Engineer: I have two sequences here. The target is an ADF-H domain-containing protein from Mesangiospermae, possibly one domain of a longer chain:
MAVNDECKLKFLELKAKRTYRYITFRIEEKQKQVIVDKLGAPTMSYEDFIATLPDNECRYAIYDFDFVTAEGCQKSKIFFIAWSPDTSKVRSKMLYASSKDRFKRELDGIQVELQATDPTEMSLEVFRERVY
The binder is an 81-residue helical minibinder, and this starting version is the first reference:
GSELAEEFIEFVENYLEDLIKEDPKKAFKLGLERAKKAIKSEPTKEDLIYLYYFAIYAYKELGDYESAKEVKKLLEKVENQ

Predicted starting complex, target first:
Amino acid sequence: MAVNDECKLKFLELKAKRTYRYITFRIEEKQKQVIVDKLGAPTMSYEDFIATLPDNECRYAIYDFDFVTAEGCQKSKIFFIAWSPDTSKVRSKMLYASSKDRFKRELDGIQVELQATDPTEMSLEVFRERVY
Amino acid sequence: GSELAEEFIEFVENYLEDLIKEDPKKAFKLGLERAKKAIKSEPTKEDLIYLYYFAIYAYKELGDYESAKEVKKLLEKVENQ
């Protein structure tokens, strides 16, 4: 499994400049490589992000989650989401599951990882539980 | 030792979906039998992880949640090495 250079470059841009609320990635099956799928501006909402995830296809995603700590400090954490809906093909589920750790090695600085088969497994409540 | 693992991956990628359309229970039982043989053939770590993910998925599809849980423990050991 190869990783297209754009994946790392966009992730580094997000880390350094907070230029994206989210980045989605997909595996291009013809060449067996992970490529950038969609980029979300910092003004995009969580709902905008969820809307990018197809209900019958797998994706990887990075989400830059802003929150306020119990002490009132503004912070963010970088979430990695492995999206694997139940209605996706078994071939896709296996490809994304087995490639995940290899892909994550290219993205230094992931702080929280979520695995989701539907939006309830990656709800804002779930995000808050992982940071508080 | 991983020729069986490569053949299994090819089976999943090229043939399994058609078998699921015909008879999903039979397809997952066949897949499990092949996966078990491939696991014993000393596959690479990467292929072993693929095989464990498939076995977990197939056991759940067949309603065998206890076997899926046991394979998940094996997968966690490999991923933590």
């Amino acid at each position: 499994m190869a990783v297209n250079d754009e994946c790392k470059l966009k992730f580094l841009e997000l880390k350094a400049k907070r230029t994206y609320r989210y980045i989605t990635f997909r595996i291009e099956e013809k060449q067996k490589q992970v490529i950038v799928d969609k980029l979300g501006a910092p003004t995009m909402s969580y709902e905008d992000f969820i809307a990018t995830l197809p209900d019958n296809e797998c994706r990887y995603a990075i989400y830059d989650f802003d929150f306020v700590t119990a002490e009132g400090c503004q912070k963010s954490k970088i979430f990695f989401i492995a999206w694997s809906p139940d209605t996706s093909k078994v071939r896709s589920k296996m490809l994304y599951a087995s490639s995940k750790d290899r892909f994550k090695r290219e993205l230094d600085g992931i702080q929280v990882e979520l695995q989701a088969t539907d939006p309830t497994e990656m709800s804002l409540e779930v995000f808050r539980e992982r940071v508080y | 030792g991983s020729e069986l693992a490569e053949e299994f991956i090819e089976f999943v990628e090229n043939y399994l979906e058609d078998l699921i359309k015909e008879d999903p229970k039979k397809a997952f039982k066949l897949g499990l039998e092949r996966a078990k043989k491939a696991i014993k053939s000393e596959p690479t770590k990467e292929d072993l992880i693929y095989l464990y993910y498939f076995a977990i998925y197939a056991y759940k599809e067949l309603g065998d949640y206890e076997s899926a849980k046991e394979v998940k423990k094996l997968l966690e050991k490999v991923e933590n090495q």
Where do they meet?

Analyst: Mostly along the target's helix from Val90 to Arg105. It offers small or greasy residues (Val90, Met94, Ala97, Ser98) among many basic ones (Arg91, Lys93, Arg102, Arg105), with Asp101 as an acidic exception. The binder's helix 1 covers the Val90 end, with Glu13 in a salt bridge to the target's Lys32, while helix 3 lays Tyr50, Tyr53, Phe54 and Tyr57 along the middle. Everything here, structures and effects on binding alike, is computed by modelling the interface; none of it is measured.

Engineer: What happens to target binding when the binder carries Y50K, in helix 3?

Analyst: Binding probably deteriorates, so the reference stays. Tyr50 rests on the target's Met94 and Ser98; with Lys50 the model can't place the complex confidently, so no new contacts can be read. Presumably a charged, flexible chain replaces an aromatic ring poorly beside Met94.

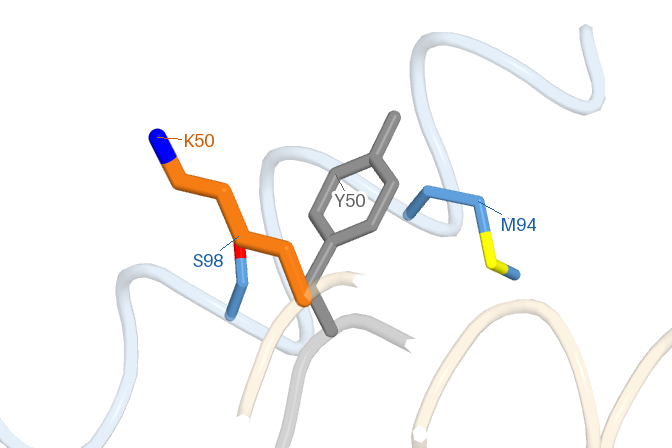
Y50K, with the old side chain gray, the new one orange and the target's Met94 and Ser98 blue. In every panel, a dashed line is a polar contact in that particular model; the text goes by what most predictions agree on, which may be fewer bonds.

Engineer: Is the interaction likely to be reinforced by L16F, in helix 1?

Analyst: No, it is likely left about as it was, and the reference stays. Leu16 and Phe16 both pack against the target's Val90. The binder's Phe28 loses its own contact with Val90, and Lys45 comes near Arg105, a like charge. Perhaps one greasy side chain simply stands in for another here.

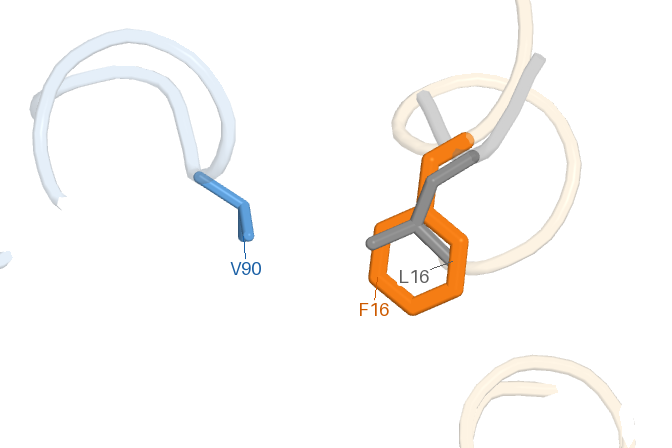
L16F beside the target's Val90.

Engineer: Would the double variant E13T and E17G, also in helix 1, hurt the binder's grip?

Analyst: Yes, it is predicted to weaken binding, so neither mutation is kept. Glu13 pairs with the target's Lys32 and touches Arg91; Glu17 lies on Lys89 and hydrogen-bonds to the backbone of Val90 and Arg91. The variant has no trustworthy pose. Losing two acidic groups near basic residues is a plausible reason, but the shares can't be separated.

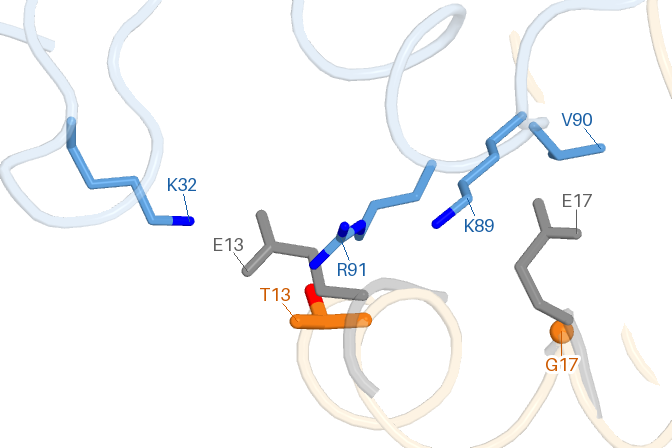
E13T and E17G laid onto the earlier design's pose, near the target's Lys32, Lys89, Val90 and Arg91.

Engineer: Are E13Y and L16V together harmful or helpful to the complex?

Analyst: Helpful, by prediction, and the pair becomes the new reference. Tyr13 gives up the salt bridge to Lys32 but hydrogen-bonds to the target's Glu29 and still packs on Arg91. Val16, though shorter than leucine, keeps its contact with Val90. Tyr13 may gain from combining a ring with a polar hydroxyl, but the step doesn't show which mutation matters.

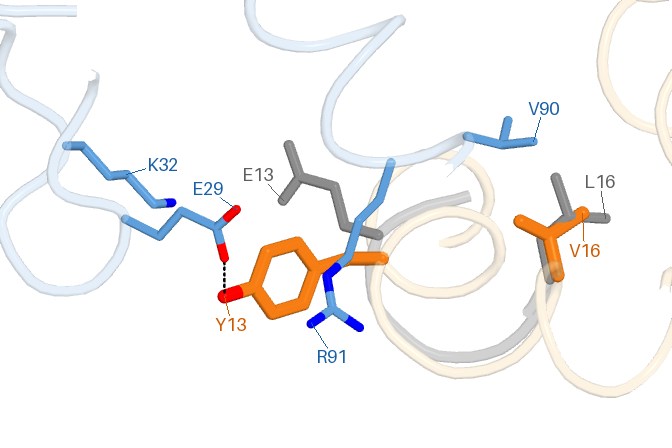
E13Y and L16V, with the target's Glu29, Lys32, Val90 and Arg91.

Engineer: Would you expect Y13W, I20L and Y53V to destabilise the binder–target complex?

Analyst: Yes, the complex is likely destabilised, and the reference holds. Trp13 still covers Glu29 and Arg91 and adds Leu95, but its side chain no longer hydrogen-bonds to Glu29. Leu20 stays on Val90, as Ile20 did. In helix 3, Val53 swaps Tyr53's contact with Ala97 for one with Met94 and keeps Ser98. With so much contact retained, the contacts don't clearly explain the loss.

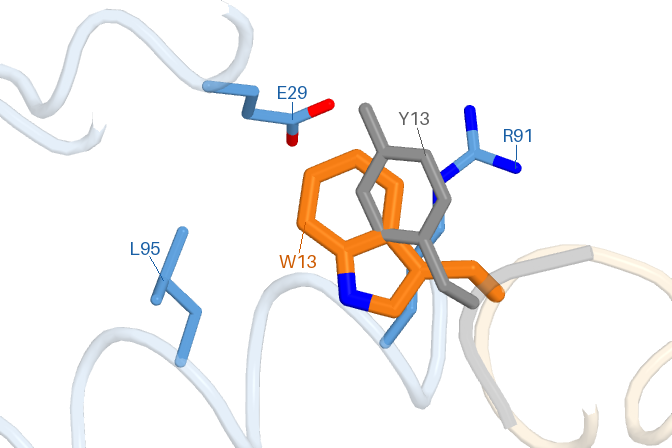
Y13W beside the target's Glu29, Arg91 and Leu95.

Engineer: What happens to binding with Y53R alone?

Analyst: It probably deteriorates badly, and the mutation is dropped. Tyr53 packs on the target's Ala97 and Ser98, and the arginine variant gives no dependable pose. A long, charged chain may be hard to fit in this binding arrangement.

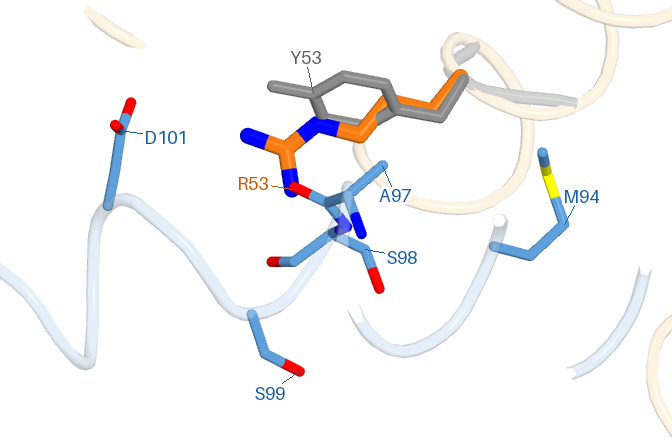
Y53R laid onto the earlier design's pose, with the target's Met94, Ala97, Ser98, Ser99 and Asp101.

Engineer: Is the interaction likely to be reinforced by Y53N at the same position?

Analyst: Yes, strongly reinforced in the prediction, and Asn53 enters the reference. It keeps Ala97 but gives up Ser98, which the binder's Ile49 now covers. Glu79, in helix 4, packs on Asp101 despite the like charge. Since this is a single mutation, the gain belongs to it; a smaller, polar side chain may let the helices sit better together.

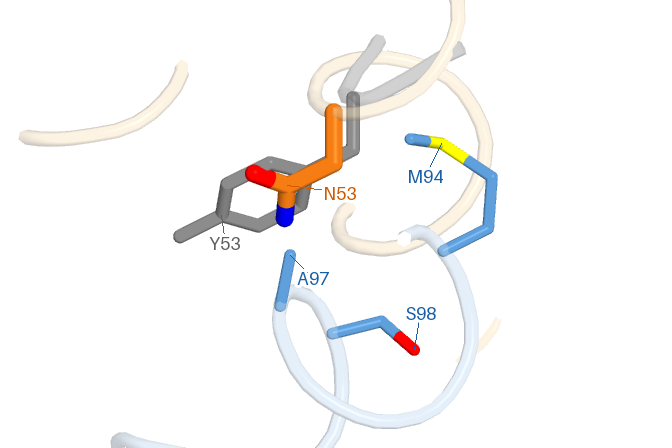
Y53N beside the target's Met94, Ala97 and Ser98.

Engineer: Would Y50I, F54M and E79D together hurt the binder's grip?

Analyst: Yes, binding is expected to be much weaker, so the reference is unchanged. Tyr50 and Phe54 both sit on the target's Met94, and Glu79 makes a backbone hydrogen bond to Arg105. None of these contacts can be relied on in the variant. The loss of two aromatic rings over Met94 is a likely contributor, though E79D may share the blame.

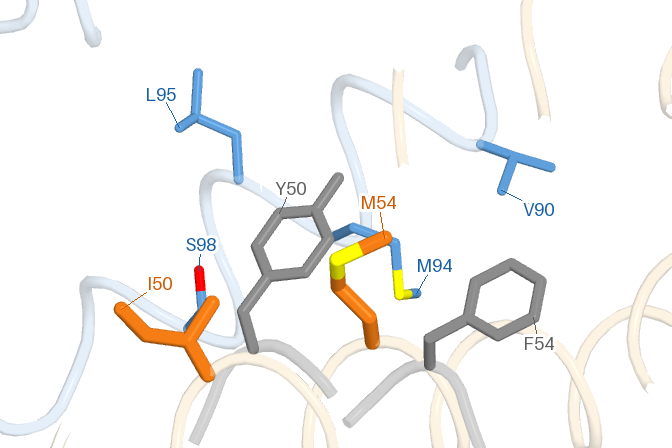
Y50I and F54M laid onto the earlier design's pose, near the target's Val90, Met94, Leu95 and Ser98.

Engineer: Are V12A, E17R and Y50D harmful or helpful?

Analyst: Harmful, and by a wide margin in the prediction; none is carried forward. Val12 packs on the target's Arg91, Glu17 on Lys89 and Val90, and Tyr50 on Met94 and Ser98, but the variant has no reliable pose. E17R puts positive charge where the target is already basic, which probably hurts, though the three effects are tangled together.

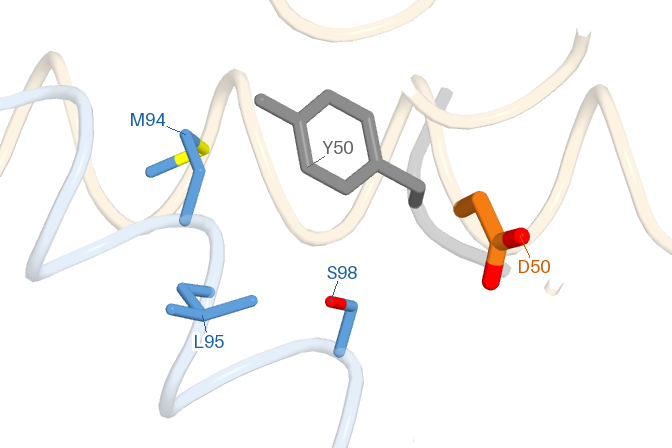
Y50D laid onto the earlier design's pose, near the target's Met94, Leu95 and Ser98.

Engineer: Would you expect K72E, in helix 4, to destabilise the complex?

Analyst: Yes, the model expects strong destabilisation, and Lys72 stays. Neither Lys72 nor Glu72 has a steady contact with the target, so the contacts offer no explanation.

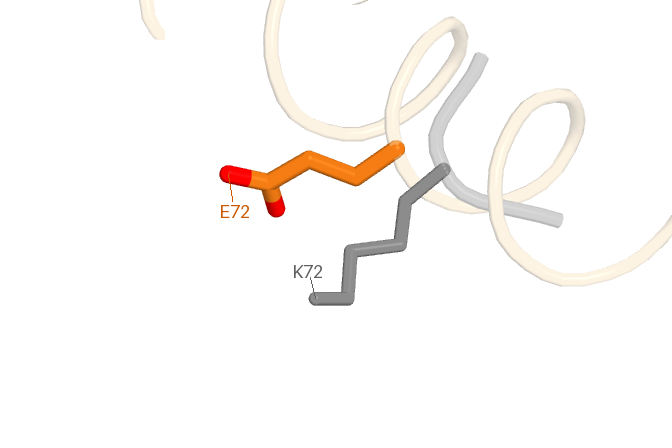
K72E, with no target residue close enough to be drawn.

Engineer: What happens to binding with E79K?

Analyst: It probably deteriorates sharply, so Glu79 remains. Lys79 does form a salt bridge with the target's Asp101, but it also sits near Lys104, a like charge, and the backbone hydrogen bond to Arg105 disappears. The whole pose shifts: Val12 and Tyr13 leave Arg91, and Val16 leaves Val90. One new salt bridge apparently doesn't repay that disruption.

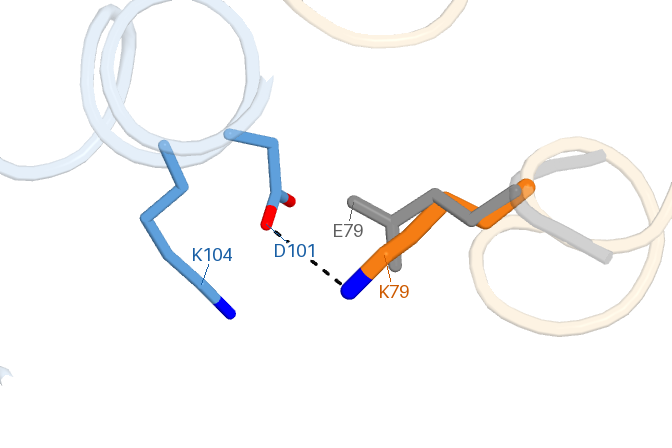
E79K beside the target's Asp101 and Lys104, with the old binder laid onto the new pose.

Engineer: Is the interaction likely to be reinforced by V16R with Y57R?

Analyst: No, it is likely undermined severely, and both are rejected. Val16 packs on the target's Val90, while Tyr57 spans Val90, Lys93 and Met94. With two arginines the pose can't be trusted. Added positive charge suits neither greasy Val90 nor basic Lys93, which may be why, but the mutations weren't tried separately.

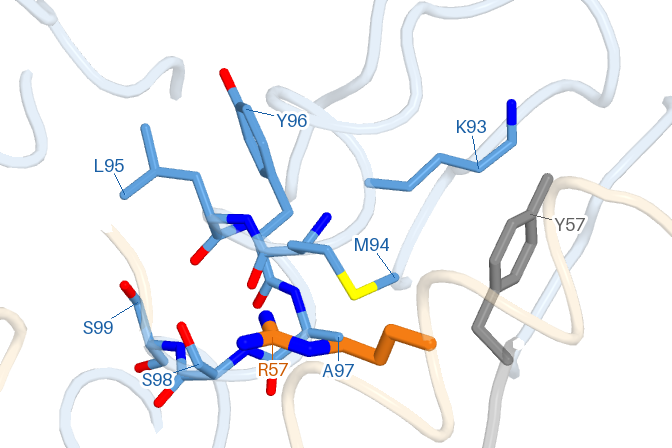
Y57R laid onto the earlier design's pose, with the target's Lys93 to Ser99.

Engineer: Would D23N, in a binder loop, hurt the grip on the target?

Analyst: No, predicted binding holds about steady, and the reference keeps Asp23. Neither side chain touches the target steadily. The one noted change is that Lys45 no longer sits near Arg105, which seems to matter little. Away from the interface, losing this charge appears tolerable.

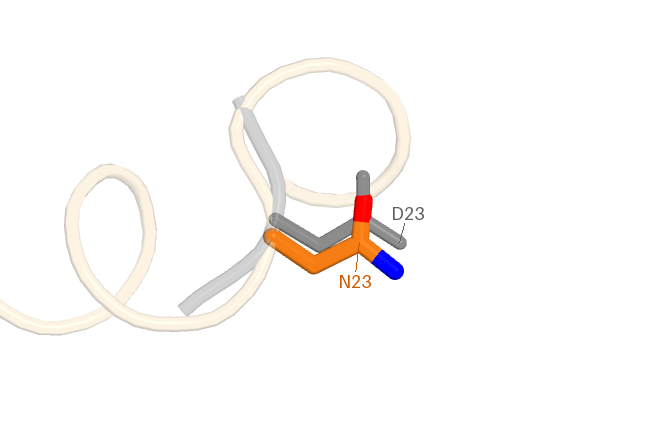
D23N, with no target residue close enough to be drawn.

Engineer: Are Y13E, N53R and K72E, made together, harmful or helpful?

Analyst: Helpful, according to the prediction, and all three join the reference. The pose shifts. Arg53 now packs on the target's Leu95 and Ser98 and hydrogen-bonds to Ser98 and Ser99, while Ile56 reaches Ser98, and Tyr57 and Lys60 reach Ala97. Against that, Glu13 has only a marginal contact with Arg91, and Glu72 lies near Asp101, a like charge. Arg53's polar contacts may help, but the credit can't be divided.

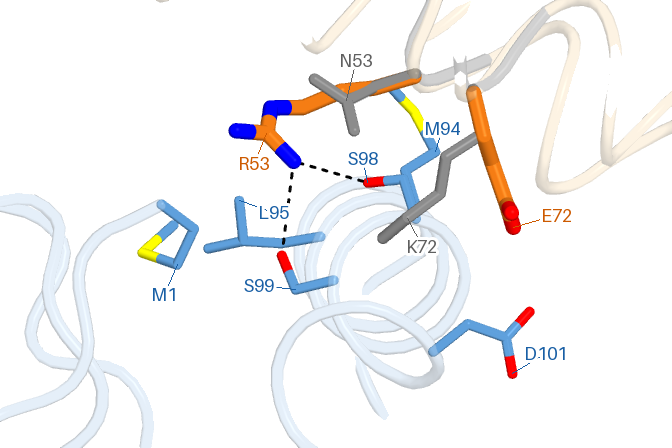
N53R and K72E, with the old binder laid onto the new pose and the target's Met1, Met94, Leu95, Ser98, Ser99 and Asp101.

Engineer: Would you expect L4E, R53Y and E72K to destabilise this new reference?

Analyst: Yes, the complex is likely destabilised by a large margin, and the reference stands. Tyr53 packs on the target's Met94 and Ala97 but loses arginine's hydrogen bonds to Ser98 and Ser99. The pose moves again, and Ile56, Tyr57 and Lys60 lose their contacts with Ser98 and Ala97. Neither residue 4 nor Lys72 holds a steady contact. The lost polar contacts may matter, but three mutations changed at once.

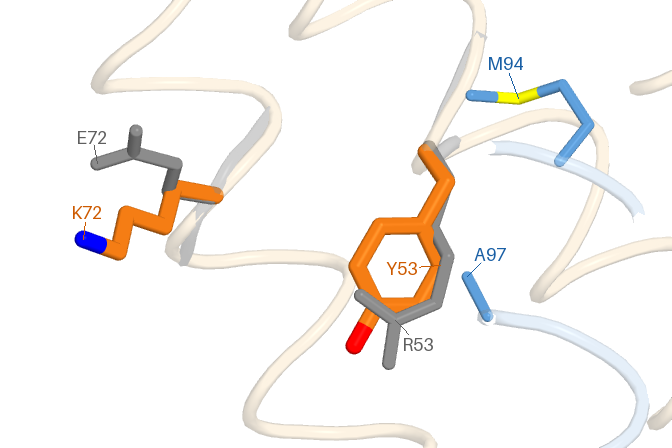
R53Y and E72K, with the old binder laid onto the new pose and the target's Met94 and Ala97.

Engineer: What happens to binding with E13R alone?

Analyst: It probably deteriorates greatly, so Glu13 stays. Glu13 only grazes the target's Arg91, yet with Arg13 the model loses confidence in the pose. Repulsion between two arginines is the simplest inference.

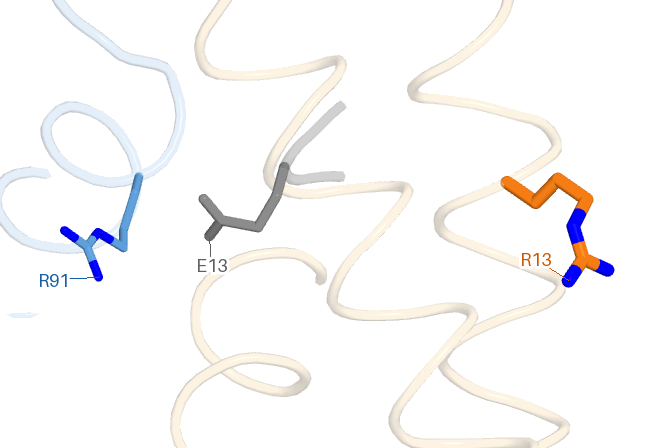
E13R laid onto the earlier design's pose, near the target's Arg91.

Engineer: Is the interaction likely to be reinforced by R53F with E72N?

Analyst: No, it is likely undermined, again by a large margin, and neither is kept. Phe53 packs on the target's Met94, Leu95 and Ser98, with a backbone hydrogen bond to Ser98, but arginine's side-chain hydrogen bonds are gone. Asn72 makes only slight contact with Ser98 and Asp101. Glu79 gains a salt bridge with Arg102, while Lys60 loses its own with Asp101. Greasy contact may not replace polar contact beside these serines, though E72N could also contribute.

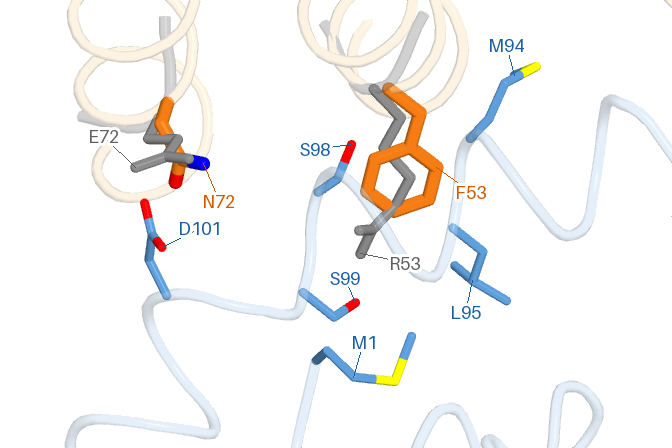
R53F and E72N, with the target's Met1, Met94, Leu95, Ser98, Ser99 and Asp101.

Engineer: Which design is the overall best, then?

Analyst: The one from the step that combined Y13E, N53R and K72E. It is predicted to bind far better than the starting design, from which it differs by L16V, Y53R and K72E; position 13 is glutamate again. This is its sequence:
GSELAEEFIEFVENYVEDLIKEDPKKAFKLGLERAKKAIKSEPTKEDLIYLYRFAIYAYKELGDYESAKEVEKLLEKVENQ

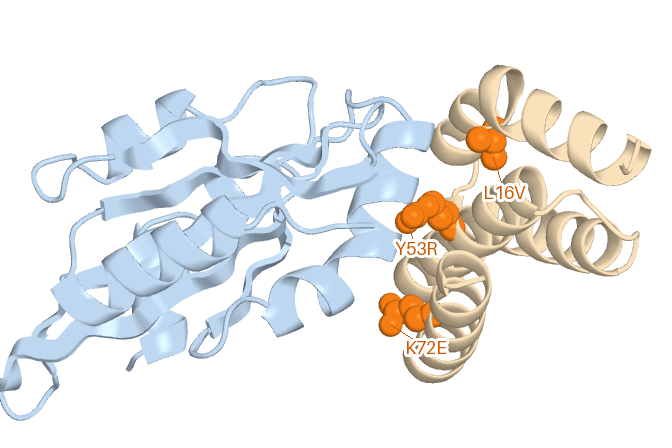
The whole final complex, with the target pale blue, the binder pale orange and the side chains that differ from the start as orange spheres.

Engineer: So what does this target want from a binder?

Analyst: The predictions favor aromatic rings over the target's Met94: Tyr50, Phe54 and Tyr57. Only Y50K tests one of these alone; the other replacements failed in combinations. Position 16, facing Val90, favors a greasy side chain: phenylalanine does about as well as leucine, and valine sits in the best design.

Position 53 depends on its surroundings. Asparagine is a large gain over tyrosine in one pose, whereas arginine fails there alone but belongs to the best design once the pose shifts and it reaches Ser98 and Ser99. K72E likewise fails alone and succeeds in that combination, so a mutation's value can depend on its partners.

Charge should follow the target's. Acidic residues suit its basic stretches: Glu76 pairs with Arg105 in the final model, and replacing Glu79 with lysine is costly. Lys60 suits Asp101. Position 13 accepts glutamate or tyrosine, but arginine facing Arg91 is best avoided. Glu17 also looks worth keeping, though its replacements were only tried alongside other mutations.